Mutational analysis of a minibinder designed against a bacterial DUF262 domain

The target is a bacterial DUF262 domain-containing protein.

Target sequence: MQKKFTAKIVQISDIVEWYSKGEINYSPKYQRNSVWNDNAKSYLIDTIIRGMPIPPIFLHQRVDISTRKNNREVIDGQQRLRAIIDFVHNESFNIMKKHNQDVGGMYFSQLDDDFKKEVLQYEIIAQVINEESDSVIYDMFSRLNSN

Starting binder sequence: SDDFDSEDELIDAARSLLVEMRPLLIRLIRRLGNRDVPSERRARYLRVFQEASRVVEPFFLRADEDDGYAGVDEDEFFRLRYAVRQAREVLAED

Predicted structure:
């Protein structure tokens, strides 16, 4: 029986933890090579701070039997996750003033605690599929990119 | 006169709908995870959730855009408004 994506709610704090532990990986085989600039990244962070939705991310999850840990490969949403990780963990860009007058010019660590909490506790919708073949994932990836 | 006299007015209206949609999407996910939901209701929640997710996507910034809402037109706005209504209706039928 072909497996299907299961929708789950994941906090940004969970994403950052997975990244820091090497438990989530970007996969170039399902991703265009375009990389967001800081303007696009800042716009996504502003969307999060304003409480607006972002599109679901799509993950392929595999169990590594030797370590007994999950590893997650990003099928879709790589640039959105890069923006989140770059803001929260790497602090490699700030929010642009043109996107948000209240927090413009701030890196994550410069935000008031209330804004930090809003970002870390922001719930992302993740579509997760477990232990699927590359050919099925490639077909799904092609459909997601045809938008 | 005109419902949307400027791109900024359209964008502001879309932002309001997006803020409204987010809790609806979360409620739909919770219903999909509830084991007590009958199969036929689960399928309807899934279809509404998938359509709502797809409708939200055009409101995101492409890598080269200064404003992720640039190029949003009235058709995209009306699809968003309809998706919000559909999500509310399916959640209310419980």
């Amino acid at each position: 029986m072909q497996k299907k994506f299961t929708a789950k709610i994941v906090q940004i704090s969970d994403i950052v933890e997975w990244y820091s532990k090497g438990e989530i990986n970007y996969s170039p085989k399902y991703q265009r090579n375009s990389v967001w600039n800081d303007n696009a990244k800042s716009y996504l962070i502003d969307t999060i701070i304003r409480g607006m939705p972002i599109p679901p991310i799509f993950l392929h999850q595999r169990v590594d039997i030797s370590t007994r840990k999950n590893n997650r490969e990003v099928i879709d949403g790589q640039q959105r996750l890069r923006a989140i990780i770059d803001f929260v963990h790497n602090e490699s860009f700030n929010i642009m003033k043109k996107h948000n007058q209240d927090v413009g010019g701030m890196y994550f660590s410069q935000l008031d605690d209330d804004f930090k909490k809003e970002v870390l506790q922001y719930e992302i919708i993740a579509q997760v599929i477990n232990e699927e073949s590359d050919s099925v994932i490639y077909d799904m990836f092609s459909r997601l990119n045809s938008n | 006169s005109d419902d949307f006299d400027s791109e900024d007015e359209l964008i502001d209206a879309a932002r309001s709908l997006l803020v409204e949609m987010r809790p609806l999407l979360i409620r739909l996910i919770r219903r999909l995870g509830n084991r007590d939901v009958p199969s036929e209701r689960r399928a309807r929640y899934l279809r509404v959730f998938q359509e709502a997710s797809r409708v939200v996507e055009p409101f995101f910034l492409r890598a080269d855009e200064d404003d992720g809402y640039a190029g949003v037109d009235e058709d995209e706005f009306f699809r968003l408004r309809y998706a919000v209504r559909q999500a509310r209706e399916v959640l209310a039928e419980d």

All structures and binding effects reported here, however plausible, are computed predictions and have not been measured.

Trial 1 introduces Arg22Trp and Asp66Ser into the starting binder, the initial parent sequence. Arg22, in helix 1, lies against target Met52, Pro53 and Tyr122, while the loop residue Asp66 forms a backbone hydrogen bond with target Asn39. With these mutations, affinity will probably fall sharply. The variant cannot be placed reliably on the target, so contacts offer no explanation, and both mutations are discarded.

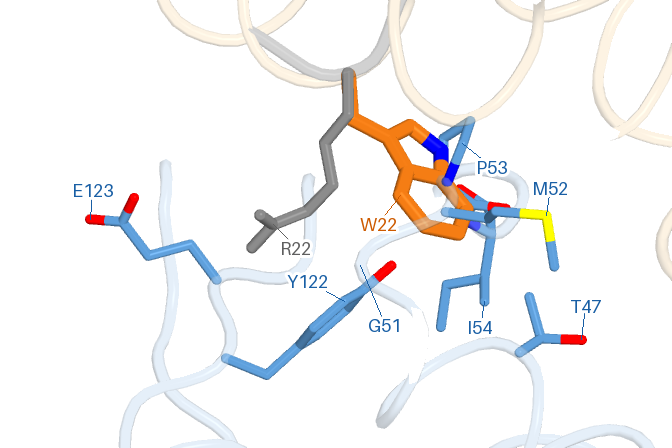
Arg22Trp near target Met52, Pro53 and Tyr122, with the variant laid onto the earlier pose (old side chain gray, new one orange, target residues blue). The close-ups each come from a single predicted structure, whose polar contacts are dashed; some don't hold up in repeat predictions, and the text doesn't count them.

Trial 2 tests Gly68Glu, at a binder loop position that only grazes target Tyr43. According to the prediction, this makes the binder better at holding the target. Glu68 also makes little contact with Tyr43 in this model, leaving the gain unexplained, although replacing a flexible glycine might steady the loop. The variant becomes the parent sequence.

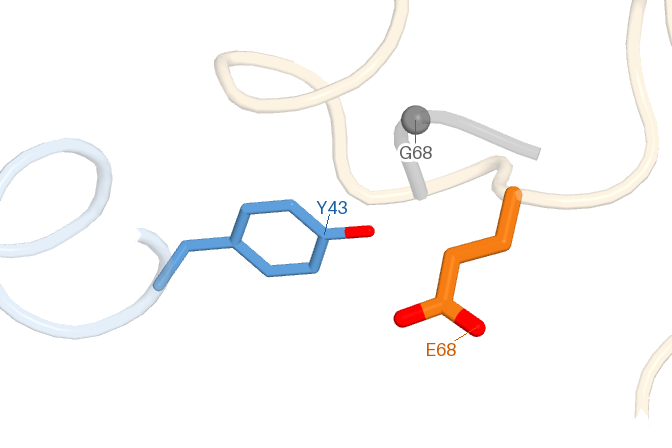
Gly68Glu beside target Tyr43, with the old binder laid onto the new pose.

Trial 3 combines Ile26Leu in helix 1 with Glu57Arg in helix 2. Ile26 rests on target Ile9, and Glu57 has no consistent partner. Predicted affinity goes up. Leu26 reaches target Glu123 and Ile125 as well as Ile9, and binder Leu25 and Arg30 settle against target Pro53 and Ile9, respectively. Arg57 stays unengaged. Broader coverage of the target's strands may account for the gain, but neither mutation is tested alone. Both are carried forward.

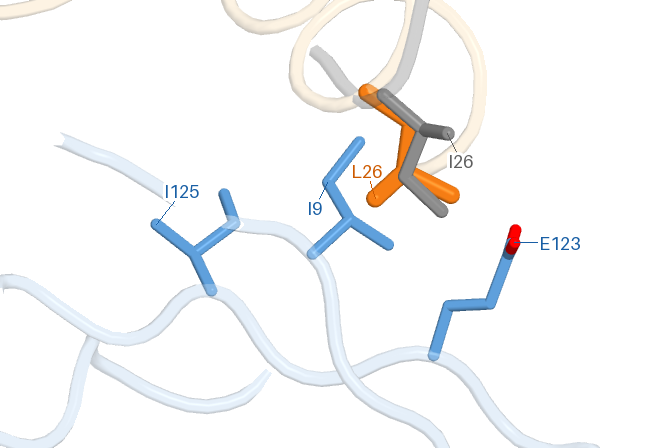
Ile26Leu with target Ile9, Glu123 and Ile125.

Trial 4 makes Arg22Asn, Ile29Val and Gly33Asn along helix 1. Arg22 contacts target Met52, Pro53 and Tyr122, and hydrogen-bonds to Tyr122 and the Glu123 backbone. Ile29 covers target Ala7, Ile9 and Ile125, and Gly33 has no regular contact. We would expect this variant to bind more strongly than the parent sequence. Asn22 lies along target Gly51, Met52 and Pro53 and hydrogen-bonds to the Gly51 backbone, while Asn33 bonds to the backbone of target Ala7. Val29 keeps the same partners, and binder Arg57 gains a salt bridge with target Asp76. Short amides suit exposed backbone and may anchor the helix, though credit cannot be divided. All three mutations are retained.

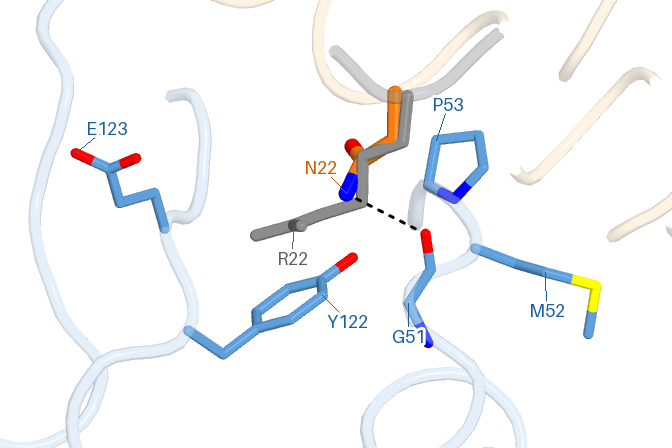
Arg22Asn with target Gly51, Met52, Pro53, Tyr122 and Glu123.

Trial 5 examines Asp67Gly in the binder loop, where the aspartate brushes target Asn39. With this substitution, affinity will probably stay about the same. Gly67 forms a backbone hydrogen bond with target His99, perhaps exchanging one marginal interaction for another. The parent sequence is kept.

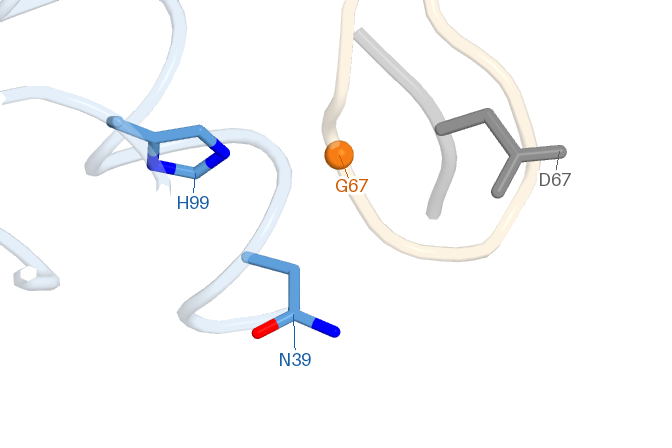
Asp67Gly with target Asn39 and His99.

Trial 6 brings together Leu18Tyr in helix 1 with Ala63Trp and Asp64Tyr in helix 2. Leu18 sits against target Met52 and Pro53, Ala63 skims target Ala40, and Asp64 has no stable contact. The prediction makes this binder much worse at holding the target. Tyr18 hydrogen-bonds to the target Pro53 backbone, Trp63 scarcely reaches target Tyr43, and Tyr64 contacts Tyr43 and bonds to target Thr47. However, the binder shifts, breaking its Arg15 contact with target Met52 and its Asn22 bond to target Gly51. The added aromatic bulk may be too much for the original fit. None of the mutations is kept.

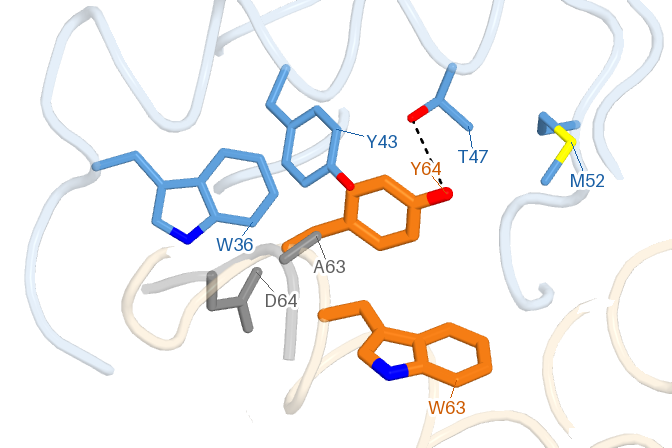
Asp64Tyr and Ala63Trp with target Trp36, Tyr43, Thr47 and Met52.

Trial 7 applies Phe49Leu and Glu65Ala in helix 2 and the loop reversion Glu68Gly. Phe49 touches target Ile125, Glu65 grazes target Asn39, and Glu68 now lies against target Tyr43 and His99. Predicted affinity is essentially flat. Leu49 loses its hold, Ala65 and Gly68 make only glancing contacts, and the bridge from binder Arg57 to target Asp76 disappears. These interactions appear dispensable here, and the contacts do not explain why removing Glu68 is tolerated when adding it was favored. The parent sequence stands.

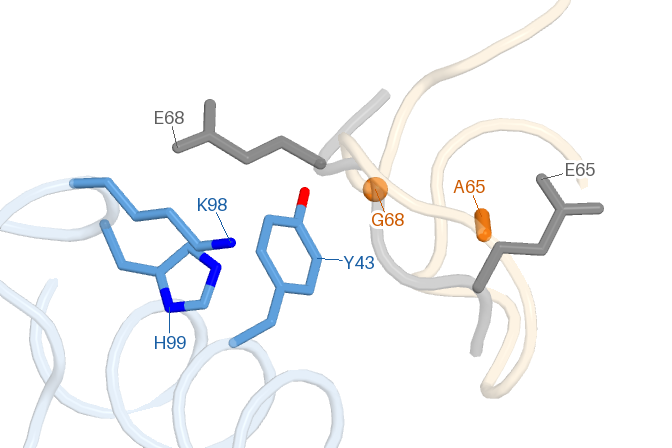
Glu68Gly and Glu65Ala with target Tyr43, Lys98 and His99.

Trial 8 pairs Leu26Trp with Asp66Gln. Leu26 fits against target Ile9, Glu123 and Ile125, whereas Asp66 has no lasting contact at this stage. We would expect far weaker binding than with the parent sequence. No dependable bound arrangement emerges. A rigid indole may crowd the target's strands, but the loop mutation could also contribute. Both are dropped.

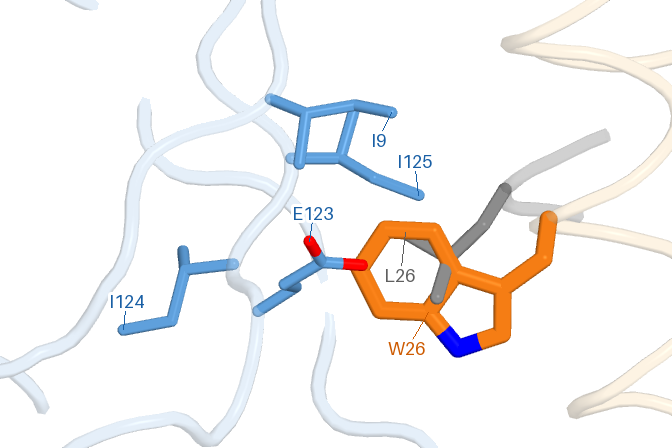
Leu26Trp with target Ile9, Glu123, Ile124 and Ile125.

Trial 9 comprises Arg57Trp, Ala63Met and Glu68Trp. Arg57 pairs with target Asp76 but lies near the like-charged target Arg80, Ala63 skims target Ala40, and Glu68 contacts target Tyr43 and His99. With these changes, affinity will probably hold steady. Trp57 spreads over target Pro53 through Pro56, Met63 meets target Trp36 and Tyr43, and Trp68 and binder Phe60 also touch Tyr43. The new nonpolar contact may merely offset the lost salt bridge. The variant is not adopted.

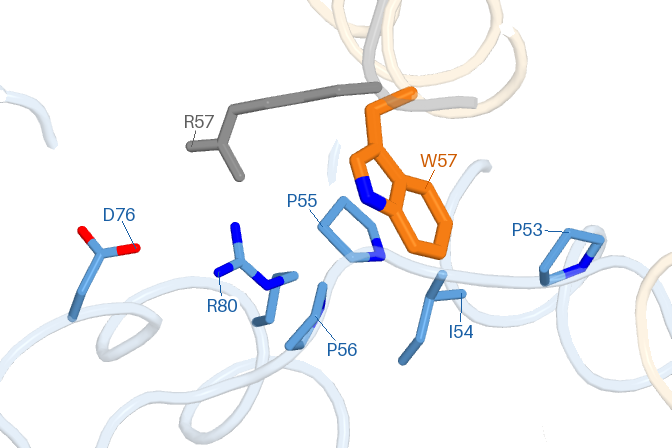
Arg57Trp with target Pro53 through Pro56, Asp76 and Arg80.

Trial 10 introduces Asn22Tyr, Leu46Asn and Glu68Phe. Asn22 holds the target loop from Gly51 to Pro53, Leu46 in helix 2 has no regular target partner, and Glu68 touches target Tyr43 and His99. According to the prediction, the binder becomes worse at holding the target. Tyr22 contacts target Pro53 and Tyr122 and bonds to the Glu123 backbone instead of Gly51. Neither Asn46 nor Phe68 engages, and binder Leu25 leaves target Pro53. The ring may fit the loop poorly, although a polar residue at 46 could also unsettle the binder's fold. The mutations are set aside.

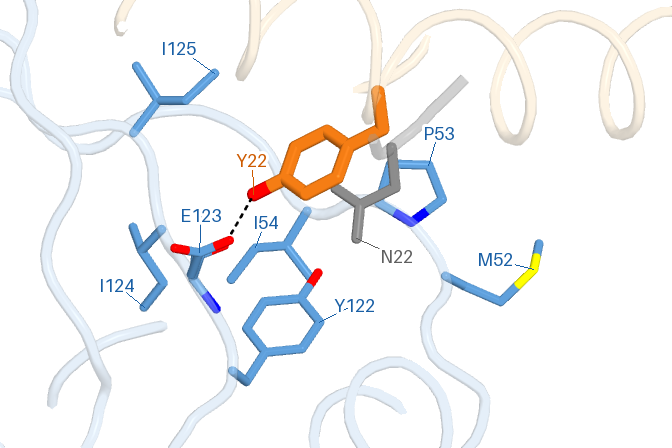
Asn22Tyr with target Met52, Pro53, Tyr122 and Glu123.

Trial 11 tests Met21Leu, at a helix 1 position without sustained target contact. Predicted affinity registers no real change. Leu21 likewise stays clear of the target, as fits a conservative exchange outside the interface. The parent sequence retains Met21.

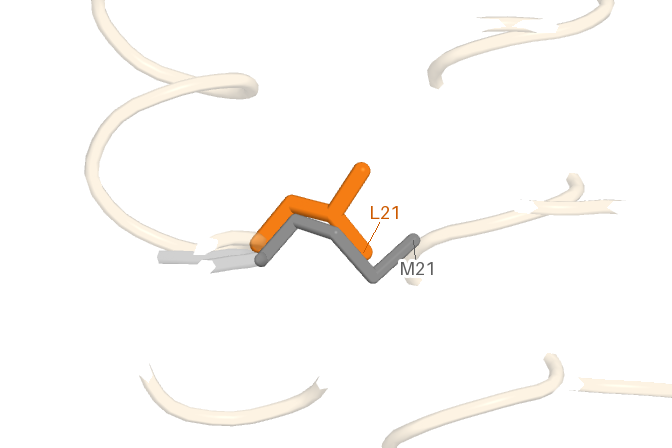
Met21Leu, with no target residue close enough to be drawn.

Trial 12 combines Leu26Lys and Asp64Leu. Leu26 contacts target Ile9, Glu123 and Ile125, while Asp64 is unengaged. For this variant, we would expect stronger binding than the parent sequence's. Lys26 preserves those contacts and adds a hydrogen bond to the target Glu123 backbone. Leu64 nestles against target Trp36, Ala40 and Tyr43. Binder Phe60 also reaches Tyr43 and binder Asp67 bonds to target Asn39, though the Arg57 salt bridge is lost. Lysine offers a nonpolar stem with a polar tip, and leucine suits the nonpolar helical patch, so either or both may help. The pair enters the parent sequence.

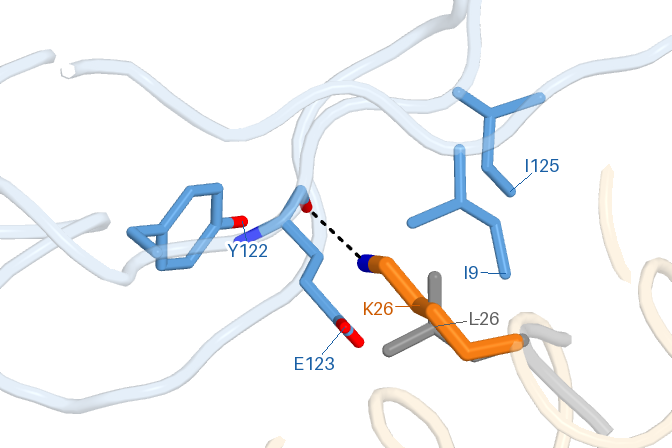
Leu26Lys with target Ile9, Tyr122, Glu123 and Ile125.

Trial 13 makes Leu25Arg, Gln50Met and Asp67Ser. Leu25 in helix 1 rests on target Pro53, Gln50 in helix 2 grazes target Gln2, and Asp67 hydrogen-bonds to target Asn39. With these mutations, affinity will probably decrease greatly. Arg25 bonds to the target Ile54 backbone and touches target Ile125, Met50 only brushes target Gln127, and Ser67 disengages. Binder Asn22 loses contact with target Gly51 and Met52, and binder Lys26 trades its backbone bond for a salt bridge with target Glu123. A long charged residue on this nonpolar surface may disturb helix 1, though its effect is not isolated. The variant is rejected.

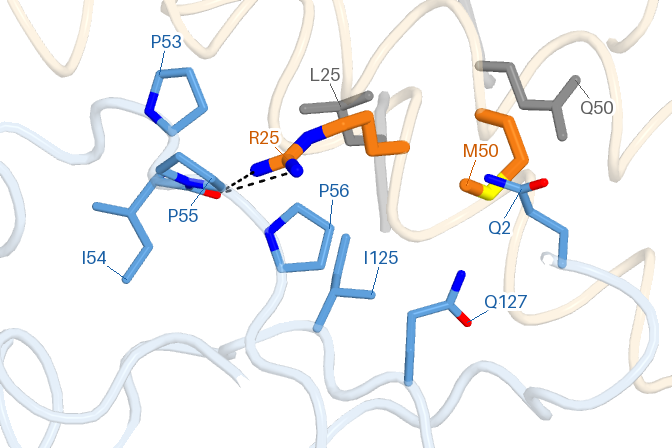
Leu25Arg and Gln50Met with target Gln2, Pro53, Ile54, Ile125 and Gln127.

Trial 14 alters the binder loop with Asp67Gly, Tyr69Leu and Ala70Glu. Asp67 bonds to target Asn39, Tyr69 lightly touches target Tyr43, and Ala70 has no steady partner. The prediction leaves the binder no better or worse at holding the target. Gly67 again forms a backbone bond with target His99, while Leu69 and Glu70 make no consistent contact, suggesting a tolerant periphery. The parent sequence is unchanged.

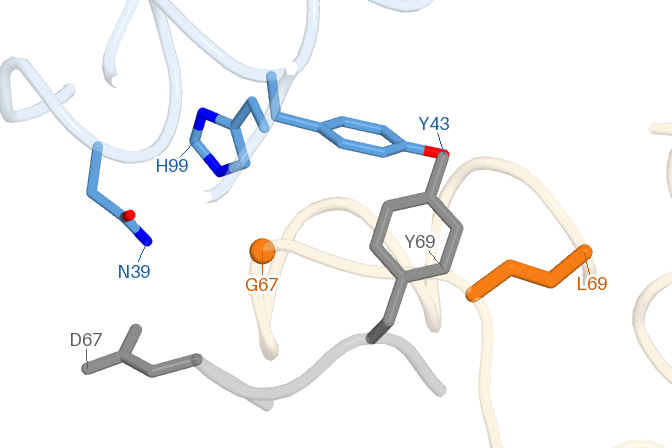
Asp67Gly and Tyr69Leu near target Asn39, Tyr43 and His99, with the old binder laid onto the new pose.

Trial 15 examines Val19Pro in helix 1, where the valine just reaches target Arg50, Gly51 and Met52. Predicted affinity drops steeply. Pro19 contacts target Met52, but binder Arg15 and Asn22 both lose that residue, and Asn22 also loses contact with target Gly51. Proline lacks the amide hydrogen needed for helical bonding and probably distorts the segment facing this loop. Val19 is kept.

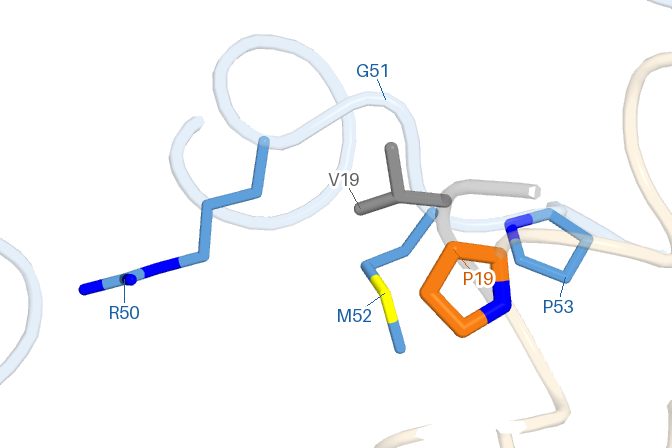
Val19Pro with target Arg50 through Pro53.

Trial 16 pairs Arg15Asn and Leu18Phe in helix 1. Both original residues touch target Met52, and Leu18 also touches target Pro53. We would expect binding on par with the parent sequence's. Asn15 disengages, Phe18 keeps only Pro53, and the binder shifts, freeing Asn22 from target Gly51 and Met52. Binder Leu25 gains target Pro56 and Ile125, and binder Lys26 forms a salt bridge with target Glu123. These gains may compensate, although similar rearrangements accompany large predicted losses in other trials. Neither mutation is adopted.

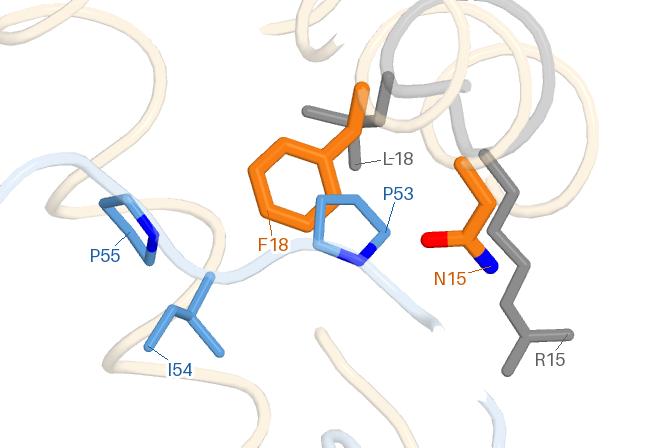
Leu18Phe and Arg15Asn near target Pro53, Ile54 and Pro55, with the old binder laid onto the new pose.

Trial 17 tests Gln50Asp, at a helix 2 position that skims target Gln2. With this mutation, affinity will probably stay where it is. Asp50 makes no persistent contact, so the glutamine's light touch appears to matter little. The parent sequence stands.

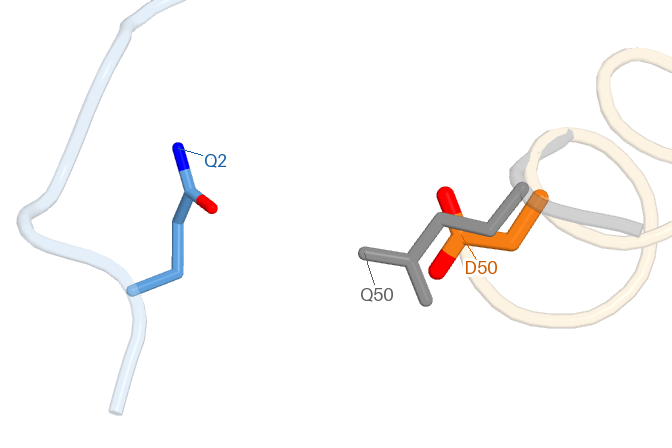
Gln50Asp beside target Gln2.

Trial 18 introduces Asn22Trp. Asn22 lies along target Gly51, Met52 and Pro53 and bonds to the Gly51 backbone. According to the prediction, the binder becomes far worse at holding the target. Trp22 contacts target Pro53, Ile54, Tyr122 and Ile125, but the binder moves, pulling Leu18 off target Met52 and Pro53, and Leu25 off Pro53. This isolated mutation suggests that a bulky ring here displaces helix 1, consistent with trials 1 and 10. It is discarded.

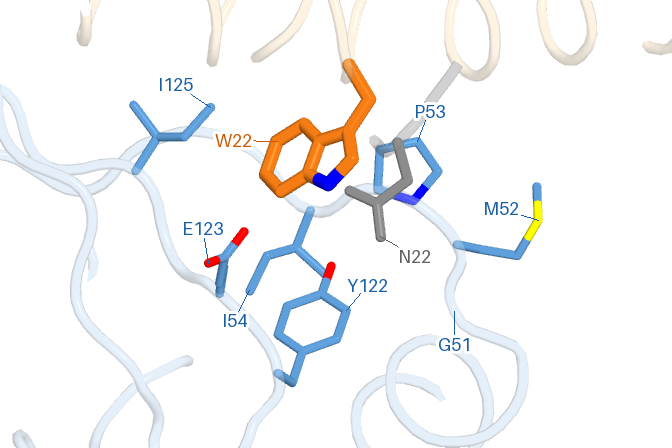
Asn22Trp with target Gly51 through Ile54, Tyr122, Glu123 and Ile125.

The best design is that of trial 12, which has a confidently modelled interface and is predicted to bind far better than the starting binder. It carries Arg22Asn, Ile26Lys, Ile29Val, Gly33Asn, Glu57Arg, Asp64Leu and Gly68Glu.

Final binder sequence: SDDFDSEDELIDAARSLLVEMNPLLKRLVRRLNNRDVPSERRARYLRVFQEASRVVRPFFLRALEDDEYAGVDEDEFFRLRYAVRQAREVLAED

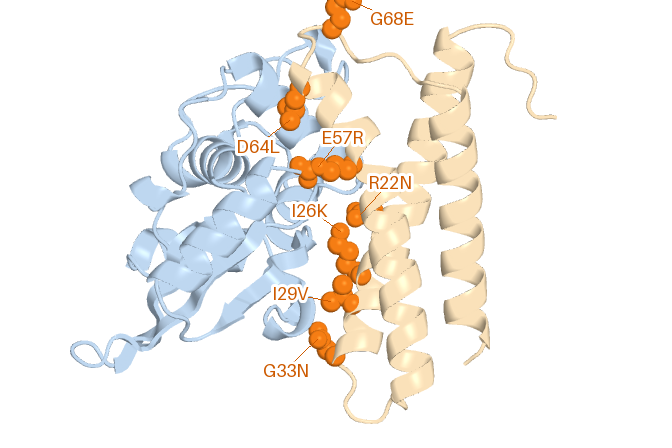
The final complex, with the target pale blue, the binder pale orange and side chains that differ from the start shown as orange spheres.

The predictions favor an unbroken helix 1 running across the target's Gly51 to Pro53 loop and adjoining strands. On the binder, this means nonpolar residues at 18 and 25 against target Pro53, and a compact one at 29 over target Ala7, Ile9 and Ile125. Short amides at 22 and 33 can bond to the backbone of target Gly51 and Ala7, and a flexible lysine at 26 covers target Ile9 and Ile125 while reaching Glu123. In helix 2, the favored design places Phe60 against target Tyr43, Leu44, Ile54 and Pro55, and a medium-sized aliphatic residue at 64 against target Trp36, Ala40 and Tyr43. Most of these preferences come from combined mutations, and binder positions 21, 50 and 67 to 70 appear comparatively tolerant.

The predictions argue most clearly against proline at binder position 19 and tryptophan at 22. Less certainly, they disfavor tyrosine at 22, tryptophan at 26, arginine at 25 and simultaneous aromatic substitutions at 18, 63 and 64. Extra contact alone does not ensure a predicted gain, especially when it moves helix 1 away from the target loop.